Student: Which surface of the target, an SRPBCC domain-containing protein from Actinomycetes, does this 90-residue minibinder cover?

The target is: MTGITADGIEIDRFFEASPAEVFEAWTTPQHFARWFGGNTIEVPLDQLDFAPEIEGTWKATMVLPDGNTINWAGDFLEIVPNERFVFTLTDNPAEPQRAAVVVTLAPANEDGVDGTLIHFSQETPGFAPDQQAAALAGWQGFLDDLLPGQA

The starting binder is: SKYPKFGNRPSYTLLFIYVLNKYADELSELEIEILLELYNSPFGKPTIEEYEKVLEENEDLREYFEELEKGGDPVEIMLAFVRKMRKKRQ

In silico complex, binder last:
């Protein structure tokens, strides 16, 4: 169920793609850079360090239209191929706090179409309601772009 | 919680990315400049500790954050802010 609770945000999203295809969109550097950037923000592959394995780390650079950057960093905490992964992220690598995201994938059928149901969750203890709404909007935007032609 | 606590600064950054990516073709050049200025401002994405100071010192940002606190659509609120700031410059 997509929504906001006192303790977190959640997104359920169906994709007409196999669990392996959805998993690769998140974990393959070239695919990650495509949806994490989008139309207006560049994520250069030569500045992407993306090692999706347990205890692996990642970093990415977003280049904004004015040339300023957003510098992301994080860790991979759990990885179960095609089924589940947990990673952290921050847009301020000097700060110790890191957001954690849990993604699970399951085969599903919606209206006779085989695909994958994603369940995304992020805990937000102590967030104000506007902070939860902001994070939900941002993640829904990323998921809109996860797989080309499936928004 | 099993996982590290999510800081509030990334939440505003995620919203900024959404608006920039989804609305760049609908915004004027000046409106995009204002959106980037909001993001690059130390007061446009305050920490919890900076929040009270922002509300005291900047009337336009106070109004913006007060609208966010009311629970409206954060995308529409950010767009309304950008358009208001553009009109003030014109």
């Amino acid at each position: 169920m997509t929504g906001i609770t006192a303790d977190g945000i959640e997104i359920d999203r169906f994709f007409e793609a196999s669990p392996a295809e959805v998993f690769e969109a998140w974990t393959t550097p070239q695919h990650f850079a495509r949806w994490f950037g989008g139309n207006t923000i560049e994520v250069p592959l030569d500045q992407l360090d993306f090692a999706p394995e347990i205890e692996g780390t990642w970093k990415a650079t977003m280049v904004l239209p004015d040339g300023n950057t957003i510098n992301w960093a994080g860790d991979f905490l759990e990885i179960v191929p095609n089924e589940r992964f947990v990673f952290t992220l921050t847009d301020n690598p000097a700060e110790p706090q890191r957001a954690a995201v849990v993604v699970t994938l399951a085969p599903a059928n919606e209206d006779g179409v085989d695909g994958t149901l994603i369940h995304f969750s992020q805990e937000t203890p102590g967030f104000a309601p506007d902070q939860q709404a902001a994070a939900l909007a941002g993640w829904q935007g990323f998921l809109d772009d996860l797989l080309p032609g499936q928004a | 919680s099993k996982y590290p606590k999510f800081g509030n600064r990334p939440s505003y950054t995620l919203l900024f990315i959404y608006v920039l990516n989804k609305y760049a073709d609908e915004l004027s050049e000046l409106e995009i400049e204002i959106l980037l200025e909001l993001y690059n401002s130390p007061f446009g994405k305050p920490t919890i500790e900076e929040y009270e100071k922002v509300l005291e010192e900047n009337e336009d940002l106070r109004e913006y954050f007060e609208e966010l606190e009311k629970g409206g659509d954060p995308v529409e609120i950010m767009l309304a802010f950008v358009r208001k700031m553009r009109k003030k410059r014109q």

Tutor: A largely hydrophobic patch formed by strands and a helix, with polar residues around it. The binder lays its first helix there. All structures and binding effects we discuss are computed, not measured. Each mutant is built on, and compared with, the best design so far: the incumbent.

Student: Quick sanity check on binder leucine 15 to phenylalanine: gain, loss, or wash?

Tutor: A predicted loss. Leu15, in the first helix, rests against target Ala134. The ring also reaches target Ala137, but binder Ser11 loses its hydrogen bond to the backbone of target Gln131, and binder Leu14 leaves target Ala135. The bulk may shift the helix.

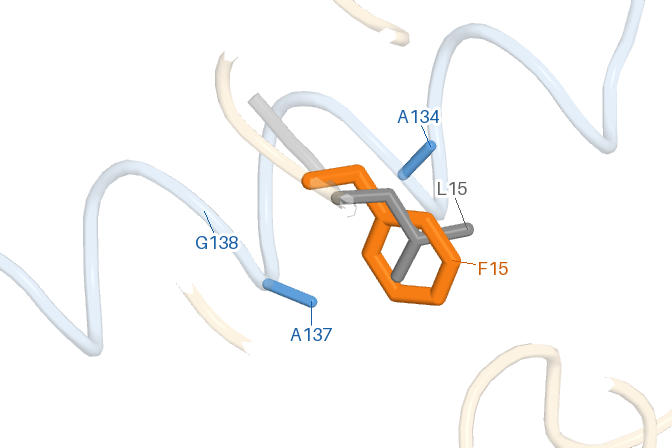
Leucine 15 to phenylalanine, with the old side chain gray, the new one orange, and target Ala134, Ala137 and Gly138 blue. In every panel, a dashed line is a polar contact in that particular model; a bond that most other predictions lack is treated as absent in the text.

Student: Assess whether lysine 2 to glutamate with phenylalanine 6 to tyrosine damages binding.

Tutor: It doesn't; predicted binding is stable. Both sit in the binder's opening loop. Position 2 makes no lasting contact with either charge, and Tyr6 only grazes target Gln131.

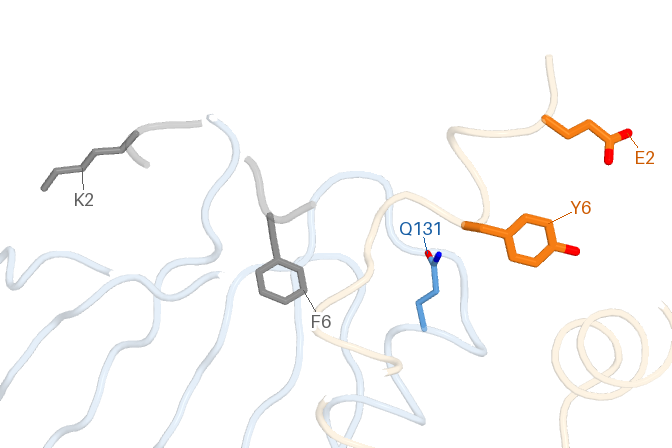
Lysine 2 to glutamate and phenylalanine 6 to tyrosine, with target Gln131.

Student: Does tyrosine 3 to phenylalanine with lysine 5 to glutamine weaken binding?

Tutor: No, modelled binding looks unaffected. Neither loop position holds the target before or after, so the deleted hydroxyl and charge appear dispensable.

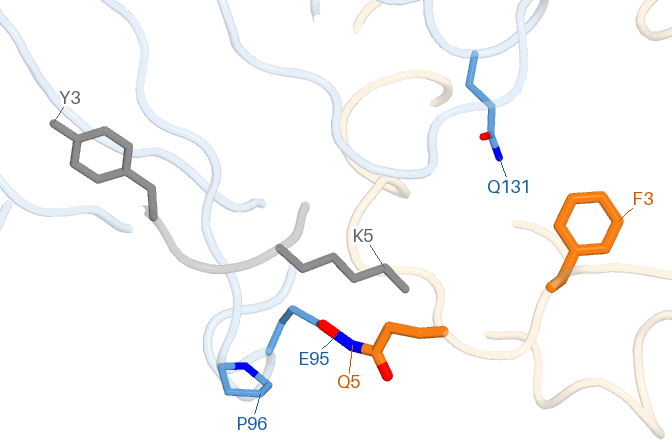
Tyrosine 3 to phenylalanine and lysine 5 to glutamine, with target Glu95, Pro96 and Gln131.

Student: Hypothetically, would tyrosine 3 to valine make this binder worse or better?

Tutor: Neither, by prediction. The ring has no settled partner on the target, and the smaller valine finds none either.

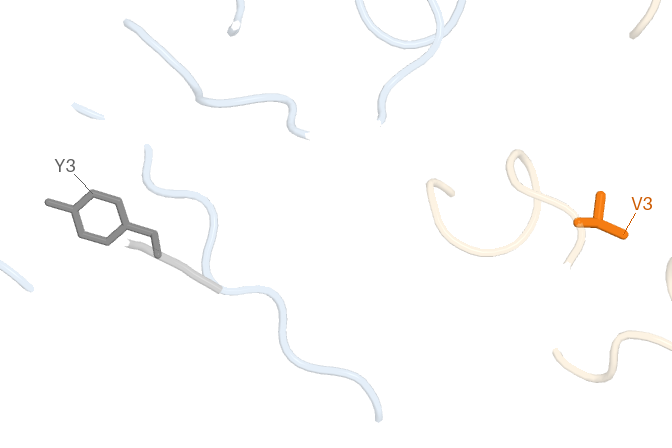
Tyrosine 3 to valine, with no target residue near enough to draw.

Student: Does tyrosine 3 to aspartate with asparagine 40 to valine improve binding, or is it a liability?

Tutor: Neither; it's computed to be neutral. Position 3 stays unengaged. Binder Asn40, in the second helix, only brushes target Asp66 and Asn68, so valine gives up little by losing them.

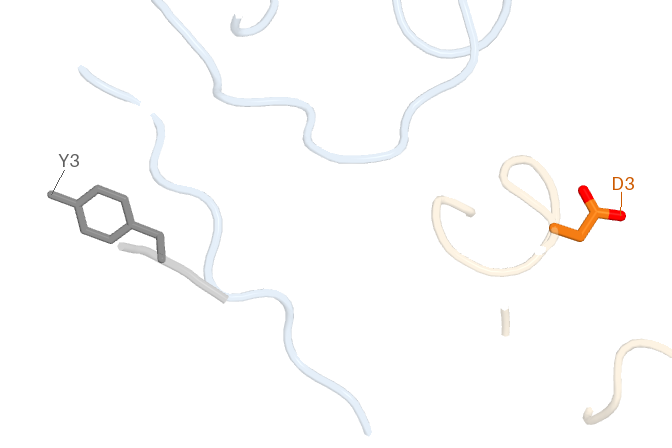
Tyrosine 3 to aspartate, with no target residue within drawing distance.

Student: Quick check on proline 10 to isoleucine: gain, loss, or wash?

Tutor: A predicted gain, making this the incumbent. Pro10, early in the first helix, hardly reaches target Asp91. Isoleucine nestles against that residue and the target's Trp72 and Leu89. Its branched hydrocarbon probably buries hydrophobic surface that proline leaves uncovered.

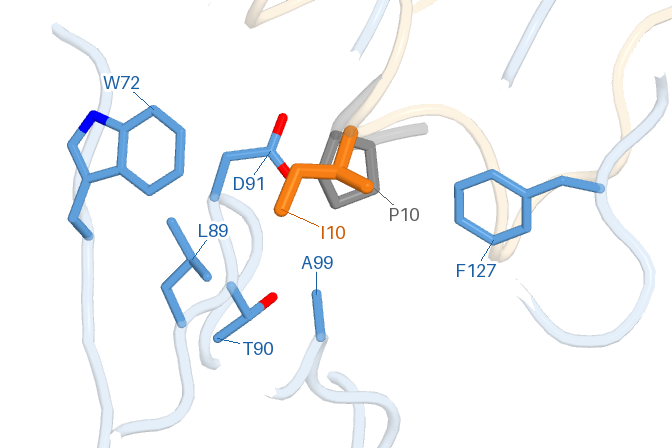
Proline 10 to isoleucine, with target residues including Trp72, Leu89 and Asp91.

Student: Assess whether tyrosine 18 to tryptophan damages binding.

Tutor: It does; predicted binding suffers. Tyr18, in the first helix, lies over target Ala137 and Gly141. Tryptophan trades Ala137 for target Gly138, while binder Asn21 gains a hydrogen bond to the backbone of target Ile41. Alanine and glycine make a shallow surface, which may suit the smaller ring better.

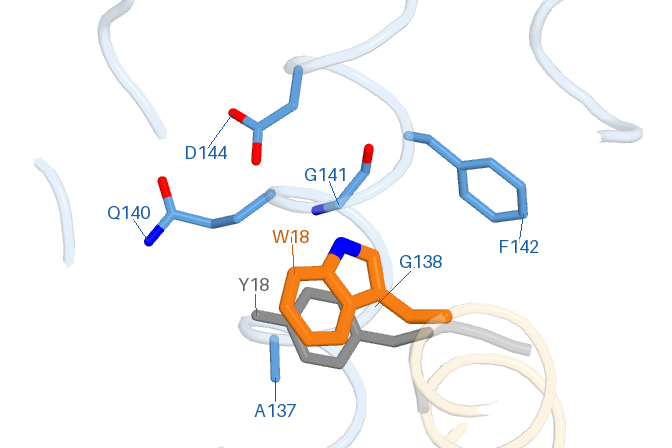
Tyrosine 18 to tryptophan, with target residues including Ala137, Gly138 and Gly141.

Student: Does phenylalanine 6 to tyrosine, by itself, weaken binding?

Tutor: No, it looks unaffected in the model. This loop position loses a faint contact with target Glu95. Farther away, binder Lys22 gains a salt bridge to target Asp145, and target Thr40 trades contact with binder Leu20 for a hydrogen bond with binder Asn21, without net benefit.

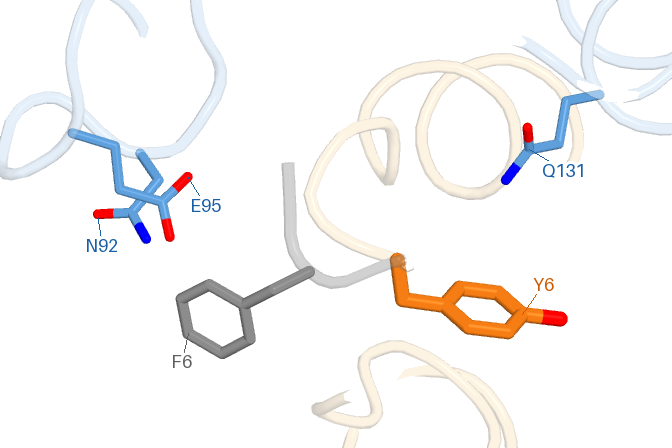
Phenylalanine 6 to tyrosine, with target Asn92, Glu95 and Gln131.

Student: Would leucine 20 to glutamine make the binder worse or better?

Tutor: Neither is expected. Leu20, in the first helix, touches target Thr40, Ile41 and Pro65. Glutamine keeps the latter two and hydrogen-bonds to Thr40. This partly polar edge seems to accept either chemistry.

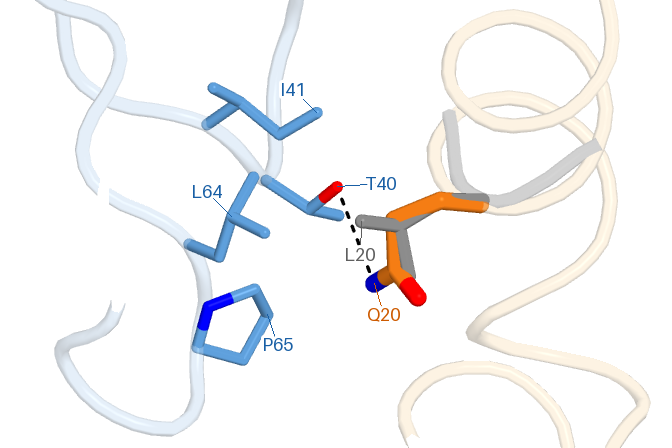
Leucine 20 to glutamine, with target Thr40, Ile41, Leu64 and Pro65.

Student: Does serine 11 to aspartate with tyrosine 12 to glutamate improve binding, or is it a liability?

Tutor: Neither; the prediction is neutral. In the first helix, Asp11 hydrogen-bonds to target Gln131, replacing serine's bond to its backbone, and touches target Phe127. Glu12 loses tyrosine's hold on target Asp130 and Gln131. Binder Lys5 forms a salt bridge with Asp130, which may compensate.

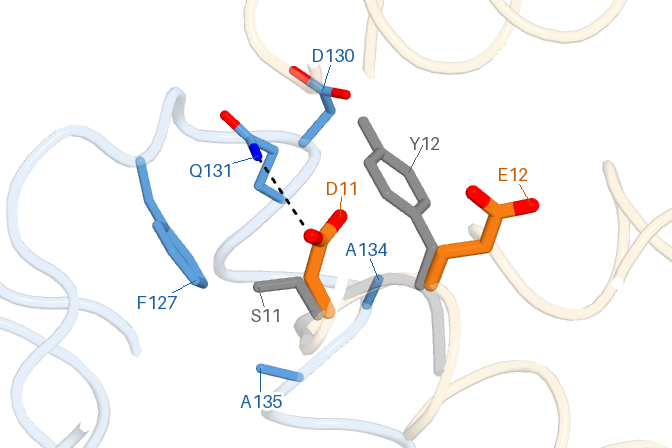
Serine 11 to aspartate and tyrosine 12 to glutamate, with target residues including Phe127, Asp130 and Gln131.

Student: Sanity check on lysine 22 to glutamate with proline 74 to arginine: gain, loss, or wash?

Tutor: A computed loss. In the first helix, Glu22 forfeits lysine's salt bridge to target Asp144, and like charges may repel. Arg74, in the fifth helix, leaves target Ala133 to pair with target Asp130, which loses its hydrogen bond to binder Tyr12. Either mutation could be responsible.

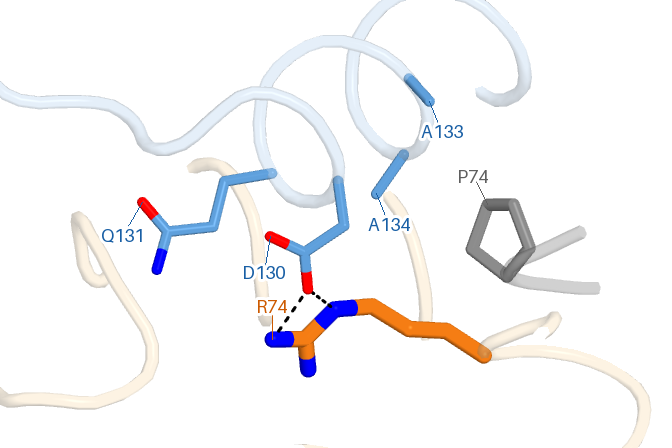
Proline 74 to arginine, with target Asp130, Gln131, Ala133 and Ala134.

Student: Assess whether leucine 14 to phenylalanine with phenylalanine 16 to proline damages binding.

Tutor: It does; predicted binding suffers badly. Phe14 keeps target Phe142 and swaps target Ala135 for Trp72, Leu89 and Trp139, while binder Ile10 loses Trp72. Pro16 abandons the old ring's contacts with target Leu64 and Ile70. Proline lacks the amide hydrogen needed mid-helix, so distortion of the first helix is plausible, but so is crowding by Phe14.

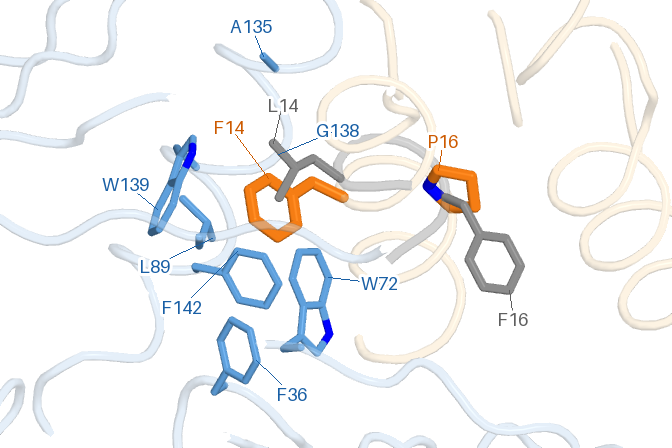
Leucine 14 to phenylalanine and phenylalanine 16 to proline, with target residues including Trp72, Leu89, Trp139 and Phe142.

Student: Does leucine 30 to glutamate weaken binding?

Tutor: No, computed binding looks unaffected. Neither side chain at this second-helix position engages the target.

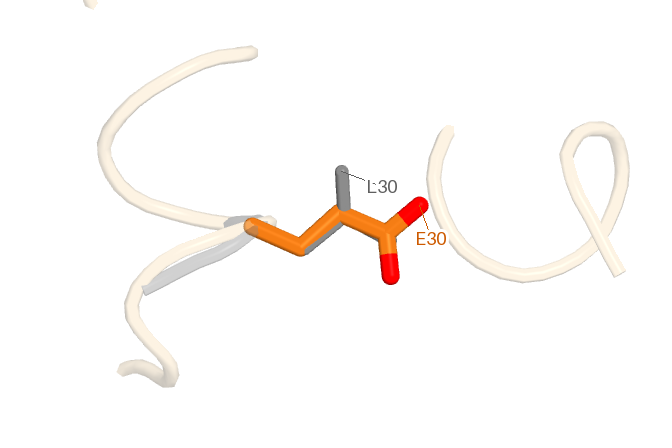
Leucine 30 to glutamate, with no target residue close enough to show.

Student: Hypothetically, would leucine 15 to glutamate with tyrosine 39 to phenylalanine make binding worse or better?

Tutor: Neither, in the model. Glu15 still meets target Ala134, perhaps through its flexible hydrocarbon stem. Binder Phe39, in the second helix, keeps tyrosine's contacts with target Leu64 and Ile70, suggesting that the ring suffices.

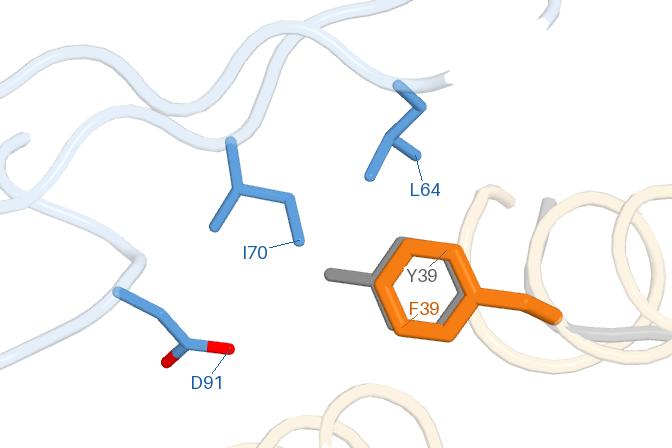
Tyrosine 39 to phenylalanine, with target Leu64, Ile70 and Asp91.

Student: Does serine 11 to valine with isoleucine 17 to tryptophan improve binding, or is it a liability?

Tutor: It's a large predicted liability. Val11 touches target Phe127 and Gln131 but loses serine's hydrogen bond. Ile17, in the first helix, sits among target Ile41, Met62, Ile70 and Phe142. Tryptophan loses Ile70 and reaches target Gly141 and the backbone of target Phe36, while binder Tyr12 lets go of target Asp130 and Gln131. An overfilled pocket is plausible, though the mutations can't be separated.

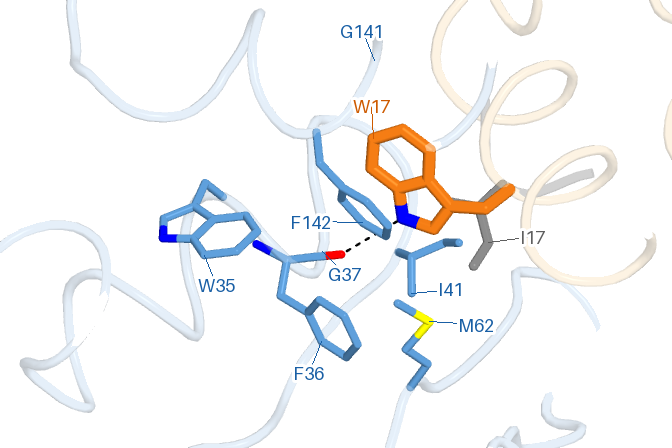
Isoleucine 17 to tryptophan, with target residues including Phe36, Ile41, Met62 and Phe142.

Student: Quick check on proline 4 to phenylalanine with lysine 5 to arginine: gain, loss, or wash?

Tutor: A predicted wash. Both original loop residues skim target Gln131. Phe4 now leans on target Ala128, Arg5 forms a salt bridge with target Asp130, and binder Arg9 forms another with target Asp91. The contacts don't explain why nothing improves.

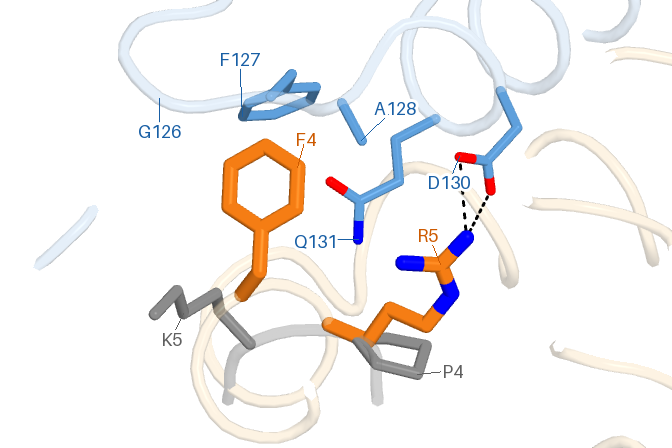
Proline 4 to phenylalanine and lysine 5 to arginine, with target residues including Ala128, Asp130 and Gln131.

Student: Assess whether leucine 15 to phenylalanine with glutamate 69 to tyrosine damages binding.

Tutor: It does; modelled binding suffers. Phe15 again spans target Ala134 and Ala137. Tyr69, in the fourth helix, trades a glancing contact with target Asp130 for target Pro129, and binder Ile10 loses target Asp91. Phe15 is the likelier cause, since it is also unfavorable alone.

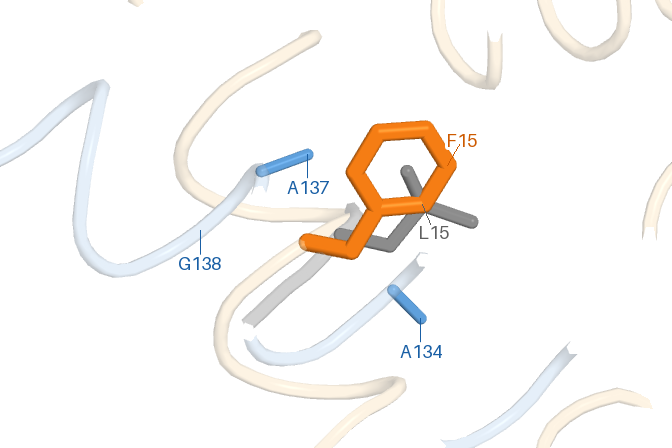
Leucine 15 to phenylalanine, with target Ala134, Ala137 and Gly138.

Student: Does glycine 7 to glutamate with proline 46 to lysine weaken binding?

Tutor: No, it's predicted to strengthen it, and this mutant becomes the incumbent. Gly7, in the opening loop, grazes target Gln97, whereas Glu7 uses its backbone to hydrogen-bond to target Gln131, which binder Asn8 releases. Position 46, in another loop, stays off the target. The new bond may help, but neither mutation is tested alone.

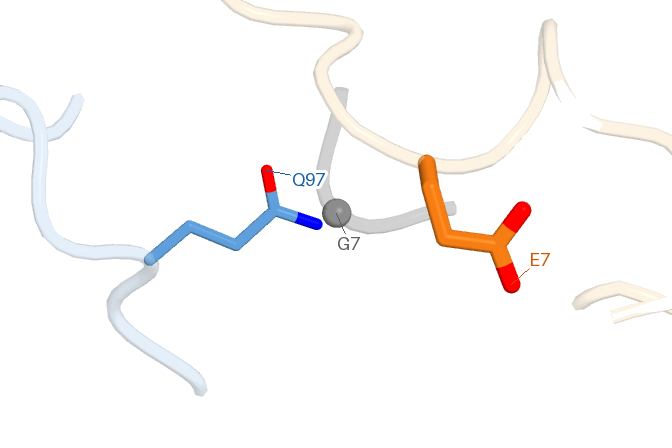
Glycine 7 to glutamate, with target Gln97.

Student: Which design comes out best overall?

Tutor: The one carrying proline 10 to isoleucine, glycine 7 to glutamate and proline 46 to lysine. Its predicted binding is far better than the starting design's, and its interface is modelled confidently.

Its sequence is: SKYPKFENRISYTLLFIYVLNKYADELSELEIEILLELYNSPFGKKTIEEYEKVLEENEDLREYFEELEKGGDPVEIMLAFVRKMRKKRQ

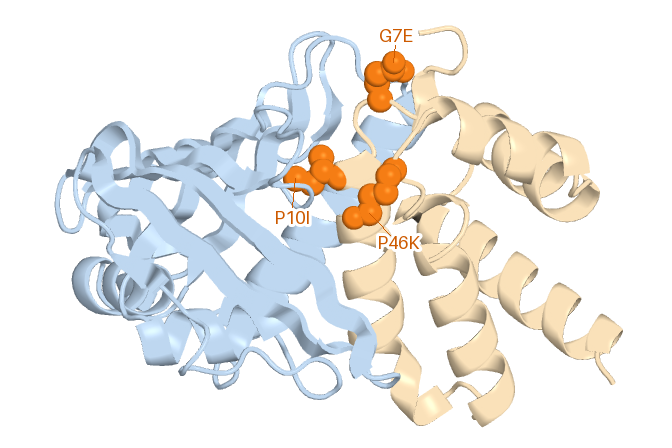
The whole final complex, with the target pale blue, the binder pale orange, and side chains that differ from the start as orange spheres.

Student: So what does this target want from a binder?

Tutor: The predictions favor an intact first helix with medium-sized aliphatic side chains on its buried face. Binder Ile10 covers target Trp72 and Leu89, binder Leu14 meets target Trp139 and Phe142, and binder Ile17 fits among target Ile41, Met62 and Ile70. Rings flank them: binder Phe16 and Tyr39 on target Leu64, and binder Tyr18 over target Ala137 and Gly141.

At the rim, binder Ser11, Tyr12, Thr13 and Asn21 hydrogen-bond to target Gln131, Asp130, Asp91 and Gly37, respectively. There is some freedom here, since acids at binder positions 11 and 12 together, or glutamine at 20, are tolerated. Binder Glu7 and Lys46 are favored as a pair, while the mutations at positions 2 to 6 matter little.

The predictions argue against phenylalanine at binder position 15 and tryptophan at 18, both facing the small residues of the target's helix. On the evidence of pairs only, they also disfavor binder Phe14 with Pro16, Val11 with Trp17, and Glu22 with Arg74. Extra bulk seems to pay where hydrophobic surface is left uncovered, as at position 10, and looks risky where the fit is already close.